The starting design is a nanobody, a single antibody domain, set against a UPF0033 domain-containing protein from Colwelliaceae. Both chains are numbered sequentially from their first residue.

Target sequence: MQKILEYDARLDKCPQVLVNTKLLLKQLNCGEQLTLLLSDPGSKQDIPRLLNKLSISFTQKSIAAHAIEIVIIKE

Starting nanobody sequence: QVQLQESGGGLVEAGGSLRLSCLGSGLISSLSSVGWFRQAPGKEREFVASINMNVGITNYADSVKGRFTISRDNAKNTVYLQMSSLKPEDTAVYYCAGGRLYEPYVWGQGTQVTVSS

Modelled complex:
Amino acid sequence: MQKILEYDARLDKCPQVLVNTKLLLKQLNCGEQLTLLLSDPGSKQDIPRLLNKLSISFTQKSIAAHAIEIVIIKE
Amino acid sequence: QVQLQESGGGLVEAGGSLRLSCLGSGLISSLSSVGWFRQAPGKEREFVASINMNVGITNYADSVKGRFTISRDNAKNTVYLQMSSLKPEDTAVYYCAGGRLYEPYVWGQGTQVTVSS
Repeated sequence: MQKILEYDARLDKCPQVLVNTKLLLKQLNCGEQLTLLLSDPGSKQDIPRLLNKLSISFTQKSIAAHAIEIVIIKE
Repeated sequence: QVQLQESGGGLVEAGGSLRLSCLGSGLISSLSSVGWFRQAPGKEREFVASINMNVGITNYADSVKGRFTISRDNAKNTVYLQMSSLKPEDTAVYYCAGGRLYEPYVWGQGTQVTVSS
């Protein structure tokens, strides 16, 4: 079974969100998924920048209450 | 649809301990995260601690790190905040908040913690 990790970080702020996201990415094997929900303006800016810097593909969409969803499938 | 209720507050001397409870009306294990916040008179509500139900990650404000522990007991449908080495500056109304993934968070009504010197 493929693992799906869900980190609802809407209560959290960077830098903790960045640190936790890196740790969770290390736990994923090929084909597994990490879903993030982000509300903090710093997190919404910093997480996509991190993923782009690491050349990690992701999808992003806006959700209610100024939050965004980011989905990563480990390659 | 989940409602949250705090309990366990009270008066305690500096250096003492208290355990706060956050009880859900529905299954707390269905929530994506639960957090504790506090508000002292004349101040804004501030983050204290959070626990993520899927990944198990906990986070703490710097002011409480090493003294407070957030945990959960799914069998009792409760999230706890264990507070140790309490200081007068910890005096506040403590709130729990949480929600399901993609749903708005709900807040409890608060429980007063008073730390005397």

The nanobody lies across target strand residues I4 to D8 and L37, the loop R10 to D12, and helix residues N20 and L24. From CDR1, S32 hydrogen-bonds to target D8. In CDR2, S50 hydrogen-bonds to target D12, N54 to the backbone of target E6, and N59 to target D12 and N20, while V55 and I57 pack on apolar residues such as target L24. In CDR3, L101 and Y102 reach target L37, and Y105 meets target R10 and L11. The structures here are computer models, and whether each change helps or hurts binding is likewise a computed prediction that no experiment has confirmed.

What happens if the nanobody takes three edits together, N54->Q in CDR2 with L101->I and Y105->P in CDR3? In the parent sequence, N54 hydrogen-bonds to the backbone of target E6 and packs on it. L101 packs on target E6, D8 and L37. Y105 hydrogen-bonds to target D8 and packs on target R10 and L11. The predicted effect is strongly negative, and the parent sequence stays. The model no longer settles on a way for the chains to dock, so no new contacts can be read, and the three edits cannot be told apart.

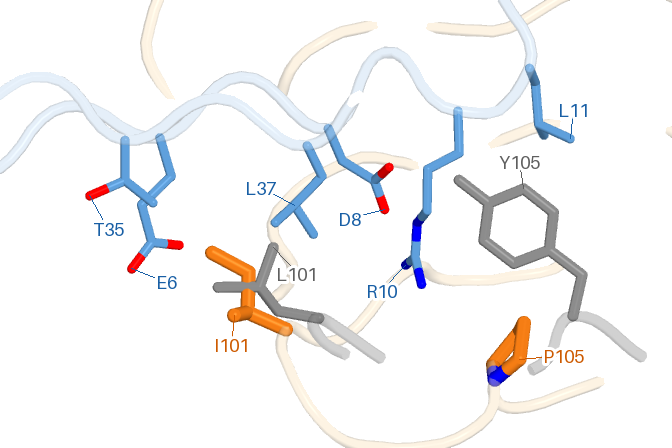
Close-up of L101->I and Y105->P, with the old side chains gray, the new ones orange, and target E6, D8, R10, L11, T35 and L37 blue. These views use one predicted model apiece and draw its polar contacts as dashes; only those that persist from model to model count as bonds in the text.

What if L101->I and Y105->P are instead joined by S33->V in CDR1? S33 makes only slight contact with target D8 and L11; L101 and Y105 touch what they did before. Predicted binding is improved, and this triple mutant becomes the parent sequence. V33 now packs on target D8 and L11, I101 keeps target E6 and L37 but not D8, and P105 keeps its packing on target R10 and L11 without the hydrogen bond to D8. The added apolar surface at 33, beside target L11, probably helps, though the three edits arrive together and their shares are unknown.

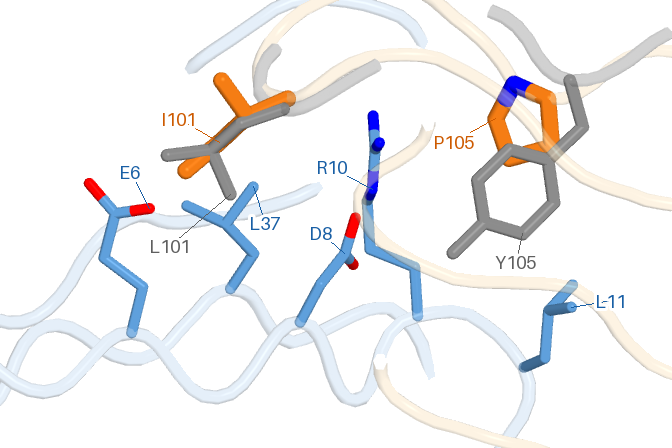
Close-up of L101->I and Y105->P, with target E6, D8, R10, L11 and L37 drawn.

Target D12 is acidic and lies near position 33. Does a basic side chain there, V33->R, pay off? V33 packs on target D8 and L11. The edit is predicted to be highly damaging, so V33 stays. Yet R33 keeps that packing, hydrogen-bonds to the backbone of target D8 and forms a salt bridge with target D12. The one listed loss is the hydrogen bond from the backbone of R100 to target R10. These contacts do not explain the size of the drop; a cost of placing a charge beside apolar L11 is a possible inference.

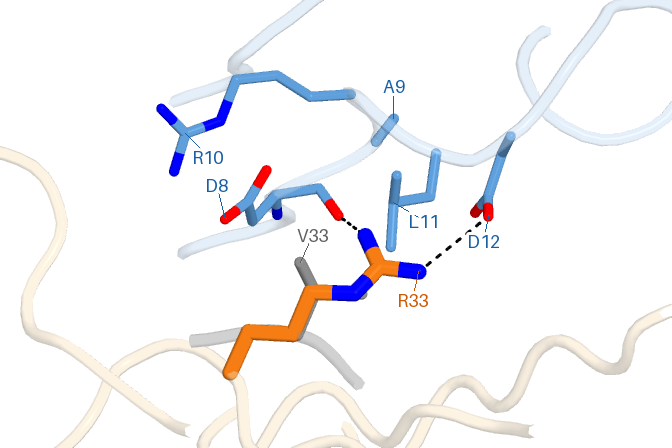
Close-up of V33->R, with target D8, A9, R10, L11 and D12 drawn.

Could the basic group do better from CDR2, as S50->K? S50 already hydrogen-bonds to target D12. Predicted affinity decreases sharply, and the parent sequence is kept. No dependable docked arrangement emerges for this mutant, so its contacts are unknown. Lysine's opposite charge to D12 is evidently not enough in the model; its much greater length may be hard to fit where a small serine sits.

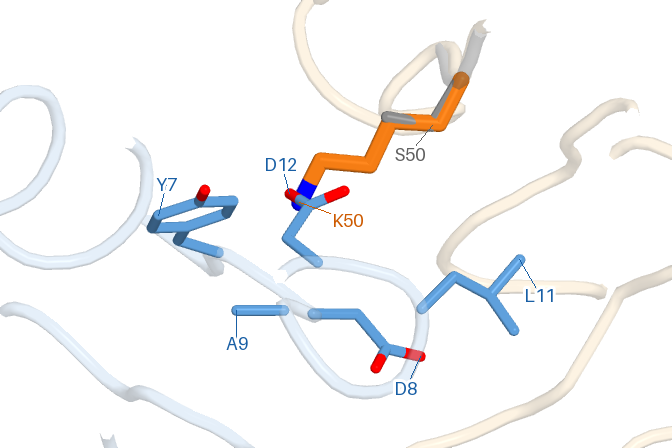
Close-up of S50->K, laid onto the earlier design's pose, with target Y7, D8, A9, L11 and D12 drawn.

And a ring at the same place, S50->H? The residue being replaced is again the serine bonded to target D12. This mutant is predicted to destabilize the complex, by a clear but less drastic margin, and is not carried forward. H50 keeps the hydrogen bond to target D12 and adds packing on target L11. Meanwhile V33 and F37 lose their packing on L11, and the R100 backbone loses its hydrogen bond to target R10. The bulkier ring seems to displace neighbors that were already using L11.

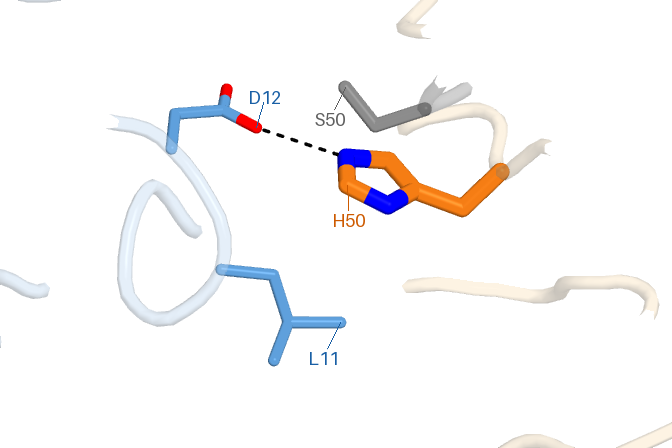
Close-up of S50->H, with target L11 and D12 drawn.

How much of the valine side chain at 33 is needed? The edit V33->A trims it while staying apolar, and V33 packs on target D8 and L11. Predicted binding is greatly reduced, and V33 remains. The modelled complex loses its definite docking, leaving no contacts to compare. Alanine's smaller apolar surface probably covers too little of this patch.

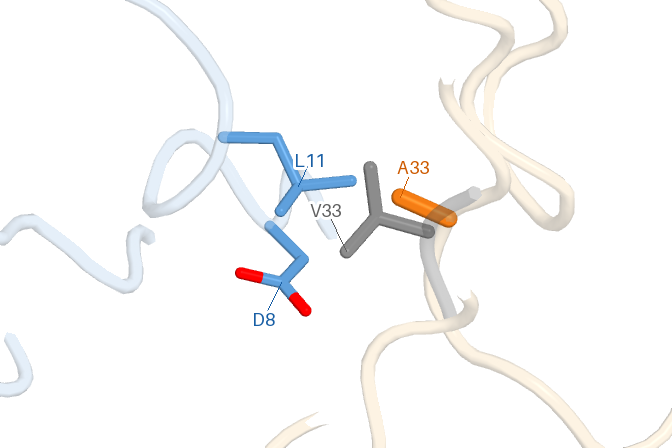
Close-up of V33->A, with target D8 and L11 drawn.

Next comes G99->R in CDR3, where the glycine has only a glancing contact with target R10. Is a second arginine beside that one acceptable? The edit is predicted to be advantageous, and R99 joins the parent sequence. R99 packs on target R10 despite the like charges, and binder N59 gains packing on target D12. Like charges alone would argue against this result, so the gain may come from the extra contact surface of a long side chain, though the contacts do not settle it.

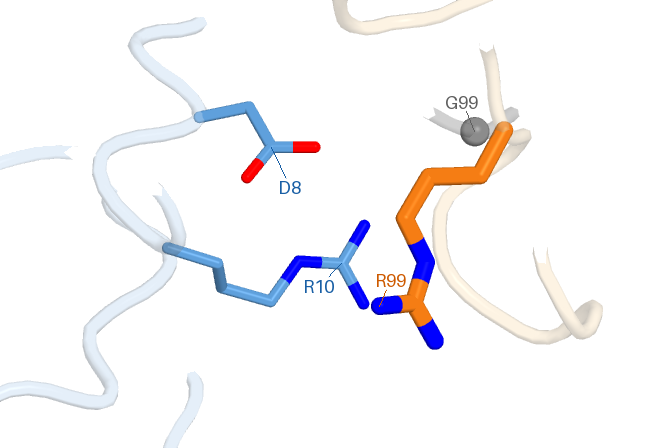
Close-up of G99->R, with target D8 and R10 drawn.

What does one extra methyl group do in CDR1, through S32->T? S32 hydrogen-bonds to target D8 and packs on it. The mutant is predicted to stabilize the complex, and T32 is carried forward. T32 makes the same two contacts, while I101 gives up its packing on target E6. Threonine keeps the hydroxyl and adds a little apolar bulk, which fits the result, but the listed contacts do not account for the improvement.

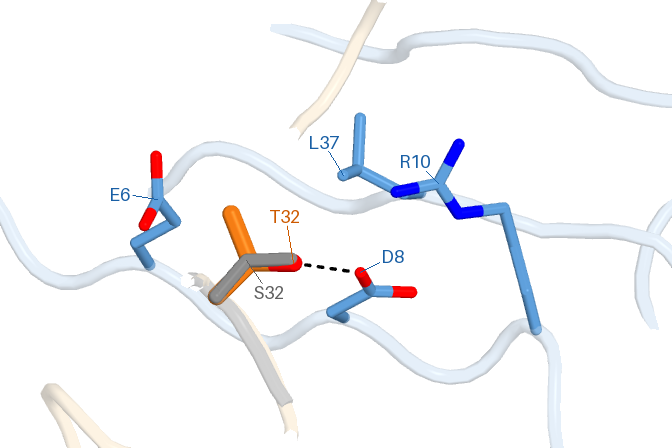
Close-up of S32->T, with target E6, D8, R10 and L37 drawn.

Can a polar side chain of similar size stand in for valine, as V33->N? V33 still packs on target D8 and L11. The predicted effect is strongly negative, and the parent sequence is unchanged. The model gives no trustworthy placement for this mutant, so nothing can be said about what N33 touches. Losing apolar character next to target L11 is the likely cost.

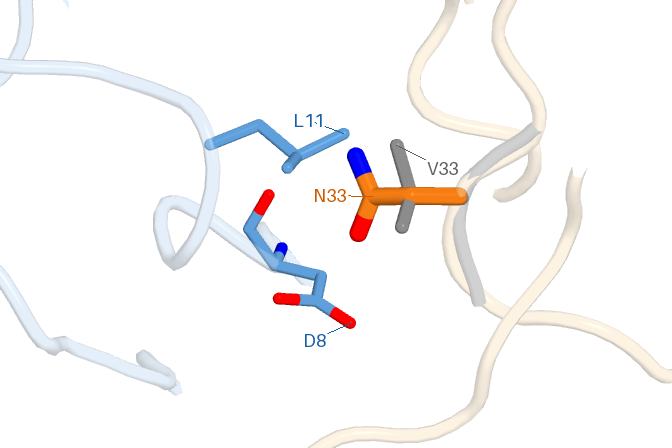
Close-up of V33->N, laid onto the earlier design's pose, with target D8 and L11 drawn.

What does N54->Q do by itself? In the present parent sequence, N54 packs on target L5 and E6 and hydrogen-bonds to the backbone of E6. The edit alone is predicted to be severely damaging, so N54 stays. Q54 still hydrogen-bonds to the backbone of target E6, adds one to the backbone of I4 and packs on L5, but neighboring V55 loses its packing on target E6 and Y7. Glutamine has the same amide on a longer side chain, and that extra length probably disturbs the fit around it.

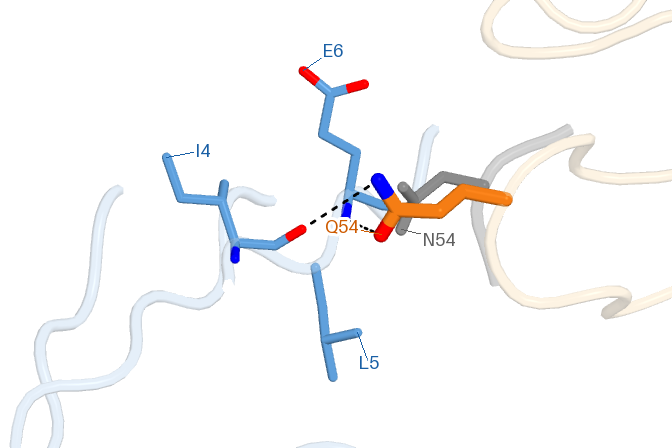
Close-up of N54->Q, with target I4, L5 and E6 drawn.

The parent sequence now carries R99 and T32, and S50 has only light contact with target L11 and D12. Does S50->H fare differently here? Predicted affinity again decreases plainly, and serine is retained. H50 packs on target L11 and hydrogen-bonds to D12, and Y102 gains packing on target E69. Against this, T32 leaves target D8 and hydrogen-bonds to E6 instead, and V55 loses its packing on E6. As before, the larger ring's own contacts seem to come at its neighbors' expense.

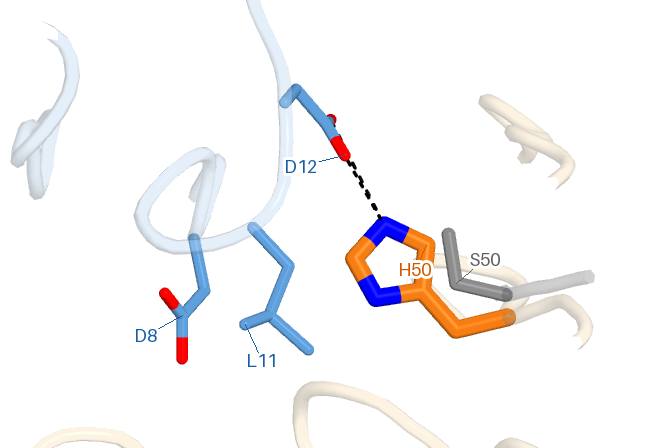
Close-up of S50->H, with target D8, L11 and D12 drawn.

What if N54->Q is combined with Y102->G and P105->L? N54 holds the contacts just described, Y102 packs on target I63 and hydrogen-bonds to target E69, and P105 has no lasting target contact. This mutant is predicted to destabilize the complex strongly, and none of its edits is kept. Its docking is too uncertain to yield contacts. N54->Q is already very costly alone, so it probably contributes; what the other two add cannot be separated, though glycine certainly removes the tyrosine's ring and hydroxyl.

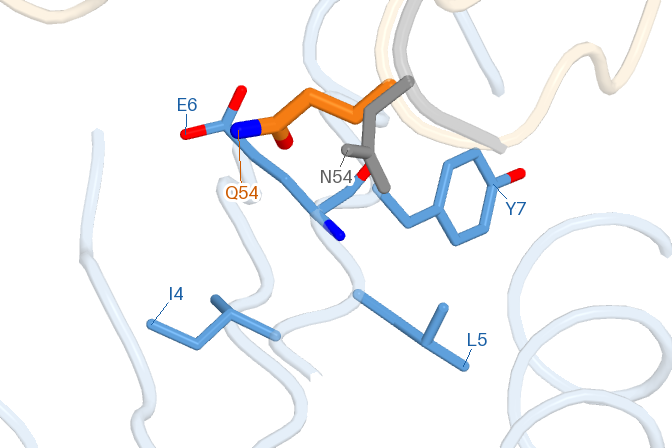
Close-up of N54->Q, laid onto the earlier design's pose, with target I4, L5, E6 and Y7 drawn.

Consider three CDR3 edits, R99->G, I101->L and P105->F. R99 packs on target R10; I101 packs on target L37 and hydrogen-bonds through its backbone to R10; P105 has no steady contact. Predicted binding is greatly reduced, and the parent sequence stands. G99 has no steady contact, L101 keeps only L37, and F105 packs on target R10 and L11. S50 regains its hydrogen bond to D12, but the T58 backbone loses its hydrogen bond to target Q16 and Y102 trades I63 for L37. The loss of arginine's contact surface may matter, but the edits cannot be ranked.

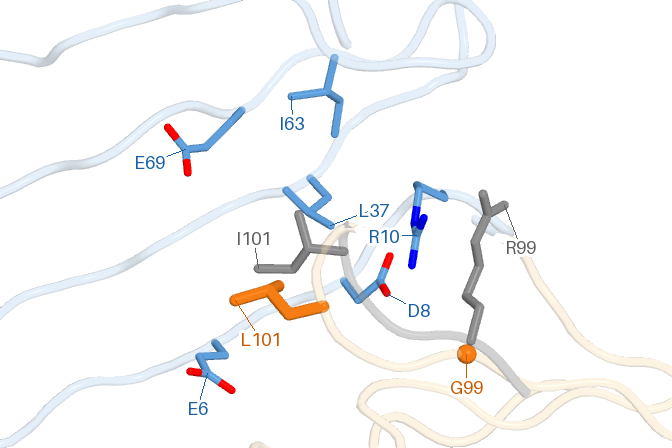
Close-up of R99->G and I101->L, with target E6, D8, R10, L37, I63 and E69 drawn.

Would R99->P, I101->T and Y102->R serve CDR3 better? The residues replaced are the arginine on target R10, the isoleucine on target L37, and the tyrosine that packs on I63 and hydrogen-bonds to E69. The combination is predicted to be highly damaging and is dropped. P99 still packs on R10, and R102 packs on I63 and forms a salt bridge with E69, but it also sits near the like-charged target K61. T101 hardly meets R10 and no longer packs on L37. Losing apolar contact at 101 is one plausible cost, shared to an unknown degree with the other edits.

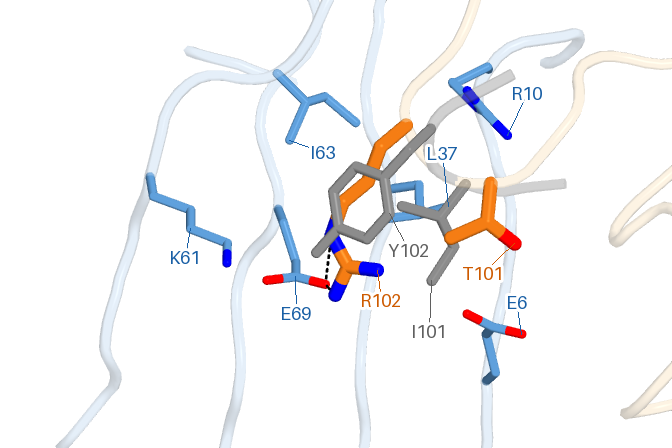
Close-up of I101->T and Y102->R, with target E6, R10, L37, K61, I63 and E69 drawn.

What becomes of R100->W, a swap of charge for a large aromatic ring? R100 meets the target through its backbone, which hydrogen-bonds to target R10. Predicted binding is essentially unchanged, and R100 is kept. W100 makes the same backbone hydrogen bond. Since neither side chain has a listed target contact, the edit probably has little to act on.

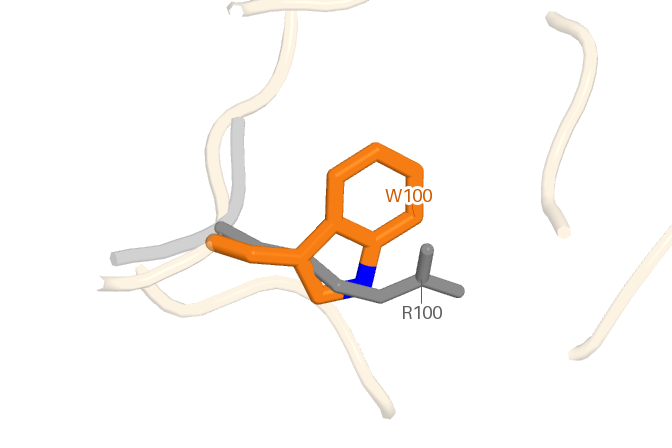
Close-up of R100->W, with no target residue close enough to be drawn.

Finally for CDR2, can an apolar side chain use target L11, through S50->L? S50 lightly touches target L11 and D12. The predicted effect is strongly negative, and the serine stays. L50 does pack on L11, but F37 loses its packing there, N59 no longer packs on target Q16, and the T58 backbone loses its hydrogen bond to Q16. An apolar match at one residue seems not to repay the disturbance around it.

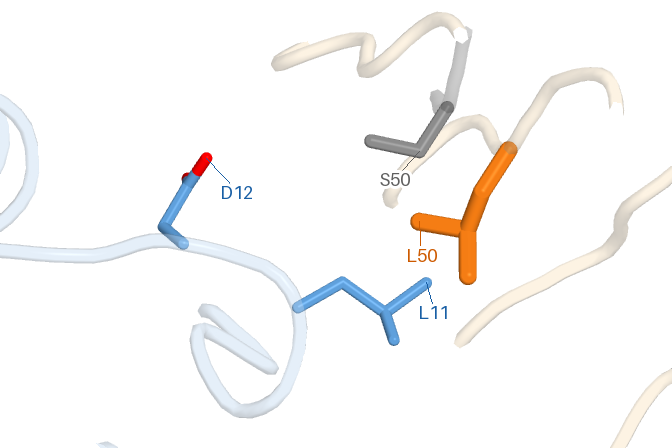
Close-up of S50->L, with target L11 and D12 drawn.

The best design overall is therefore the parent sequence carrying S32->T, S33->V, G99->R, L101->I and Y105->P, and its predicted binding is far better than that of the start.

Final nanobody sequence: QVQLQESGGGLVEAGGSLRLSCLGSGLISSLTVVGWFRQAPGKEREFVASINMNVGITNYADSVKGRFTISRDNAKNTVYLQMSSLKPEDTAVYYCAGRRIYEPPVWGQGTQVTVSS

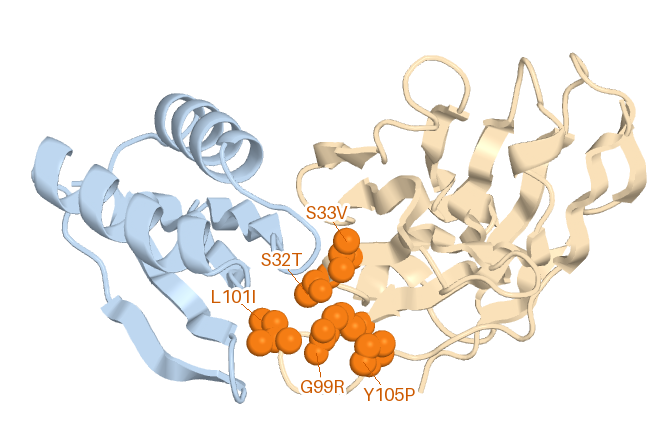
The whole final complex, with the target pale blue, the binder pale orange, and the side chains that differ from the start shown as orange spheres.

What, then, does this target want from a binder? In CDR1, the predictions favor a small hydroxyl side chain at 32, with threonine above serine, to hydrogen-bond to target D8. At 33 they favor valine, which packs on D8 and L11; alanine, asparagine and arginine all score as large losses, so both size and apolar character seem to count.

In CDR2, they favor keeping position 50 small. Histidine, lysine and leucine are all predicted to weaken binding, even where they gain contacts of their own. Asparagine suits 54, where it reaches the backbone of target E6, and the longer glutamine is costly even alone. V55 and I57 supply apolar packing around target L24, and N59 supplies polar contacts to D12, but none of these three is tested by an edit.

In CDR3, arginine at 99 is favored over glycine as a single edit, despite facing target R10. Position 100 tolerates arginine or tryptophan, its contact coming from the backbone. Isoleucine at 101, against L37, and proline at 105 belong to the best design, but they are only ever changed in company, so their own worth is uncertain. The same doubt covers Y102, whose contacts with I63 and E69 look worth keeping. The broad caution is to avoid bulk at 50, extra length at 54, and polar, charged or undersized side chains at 33, and not to judge an edit by its new contacts alone, because neighboring contacts may be lost in exchange.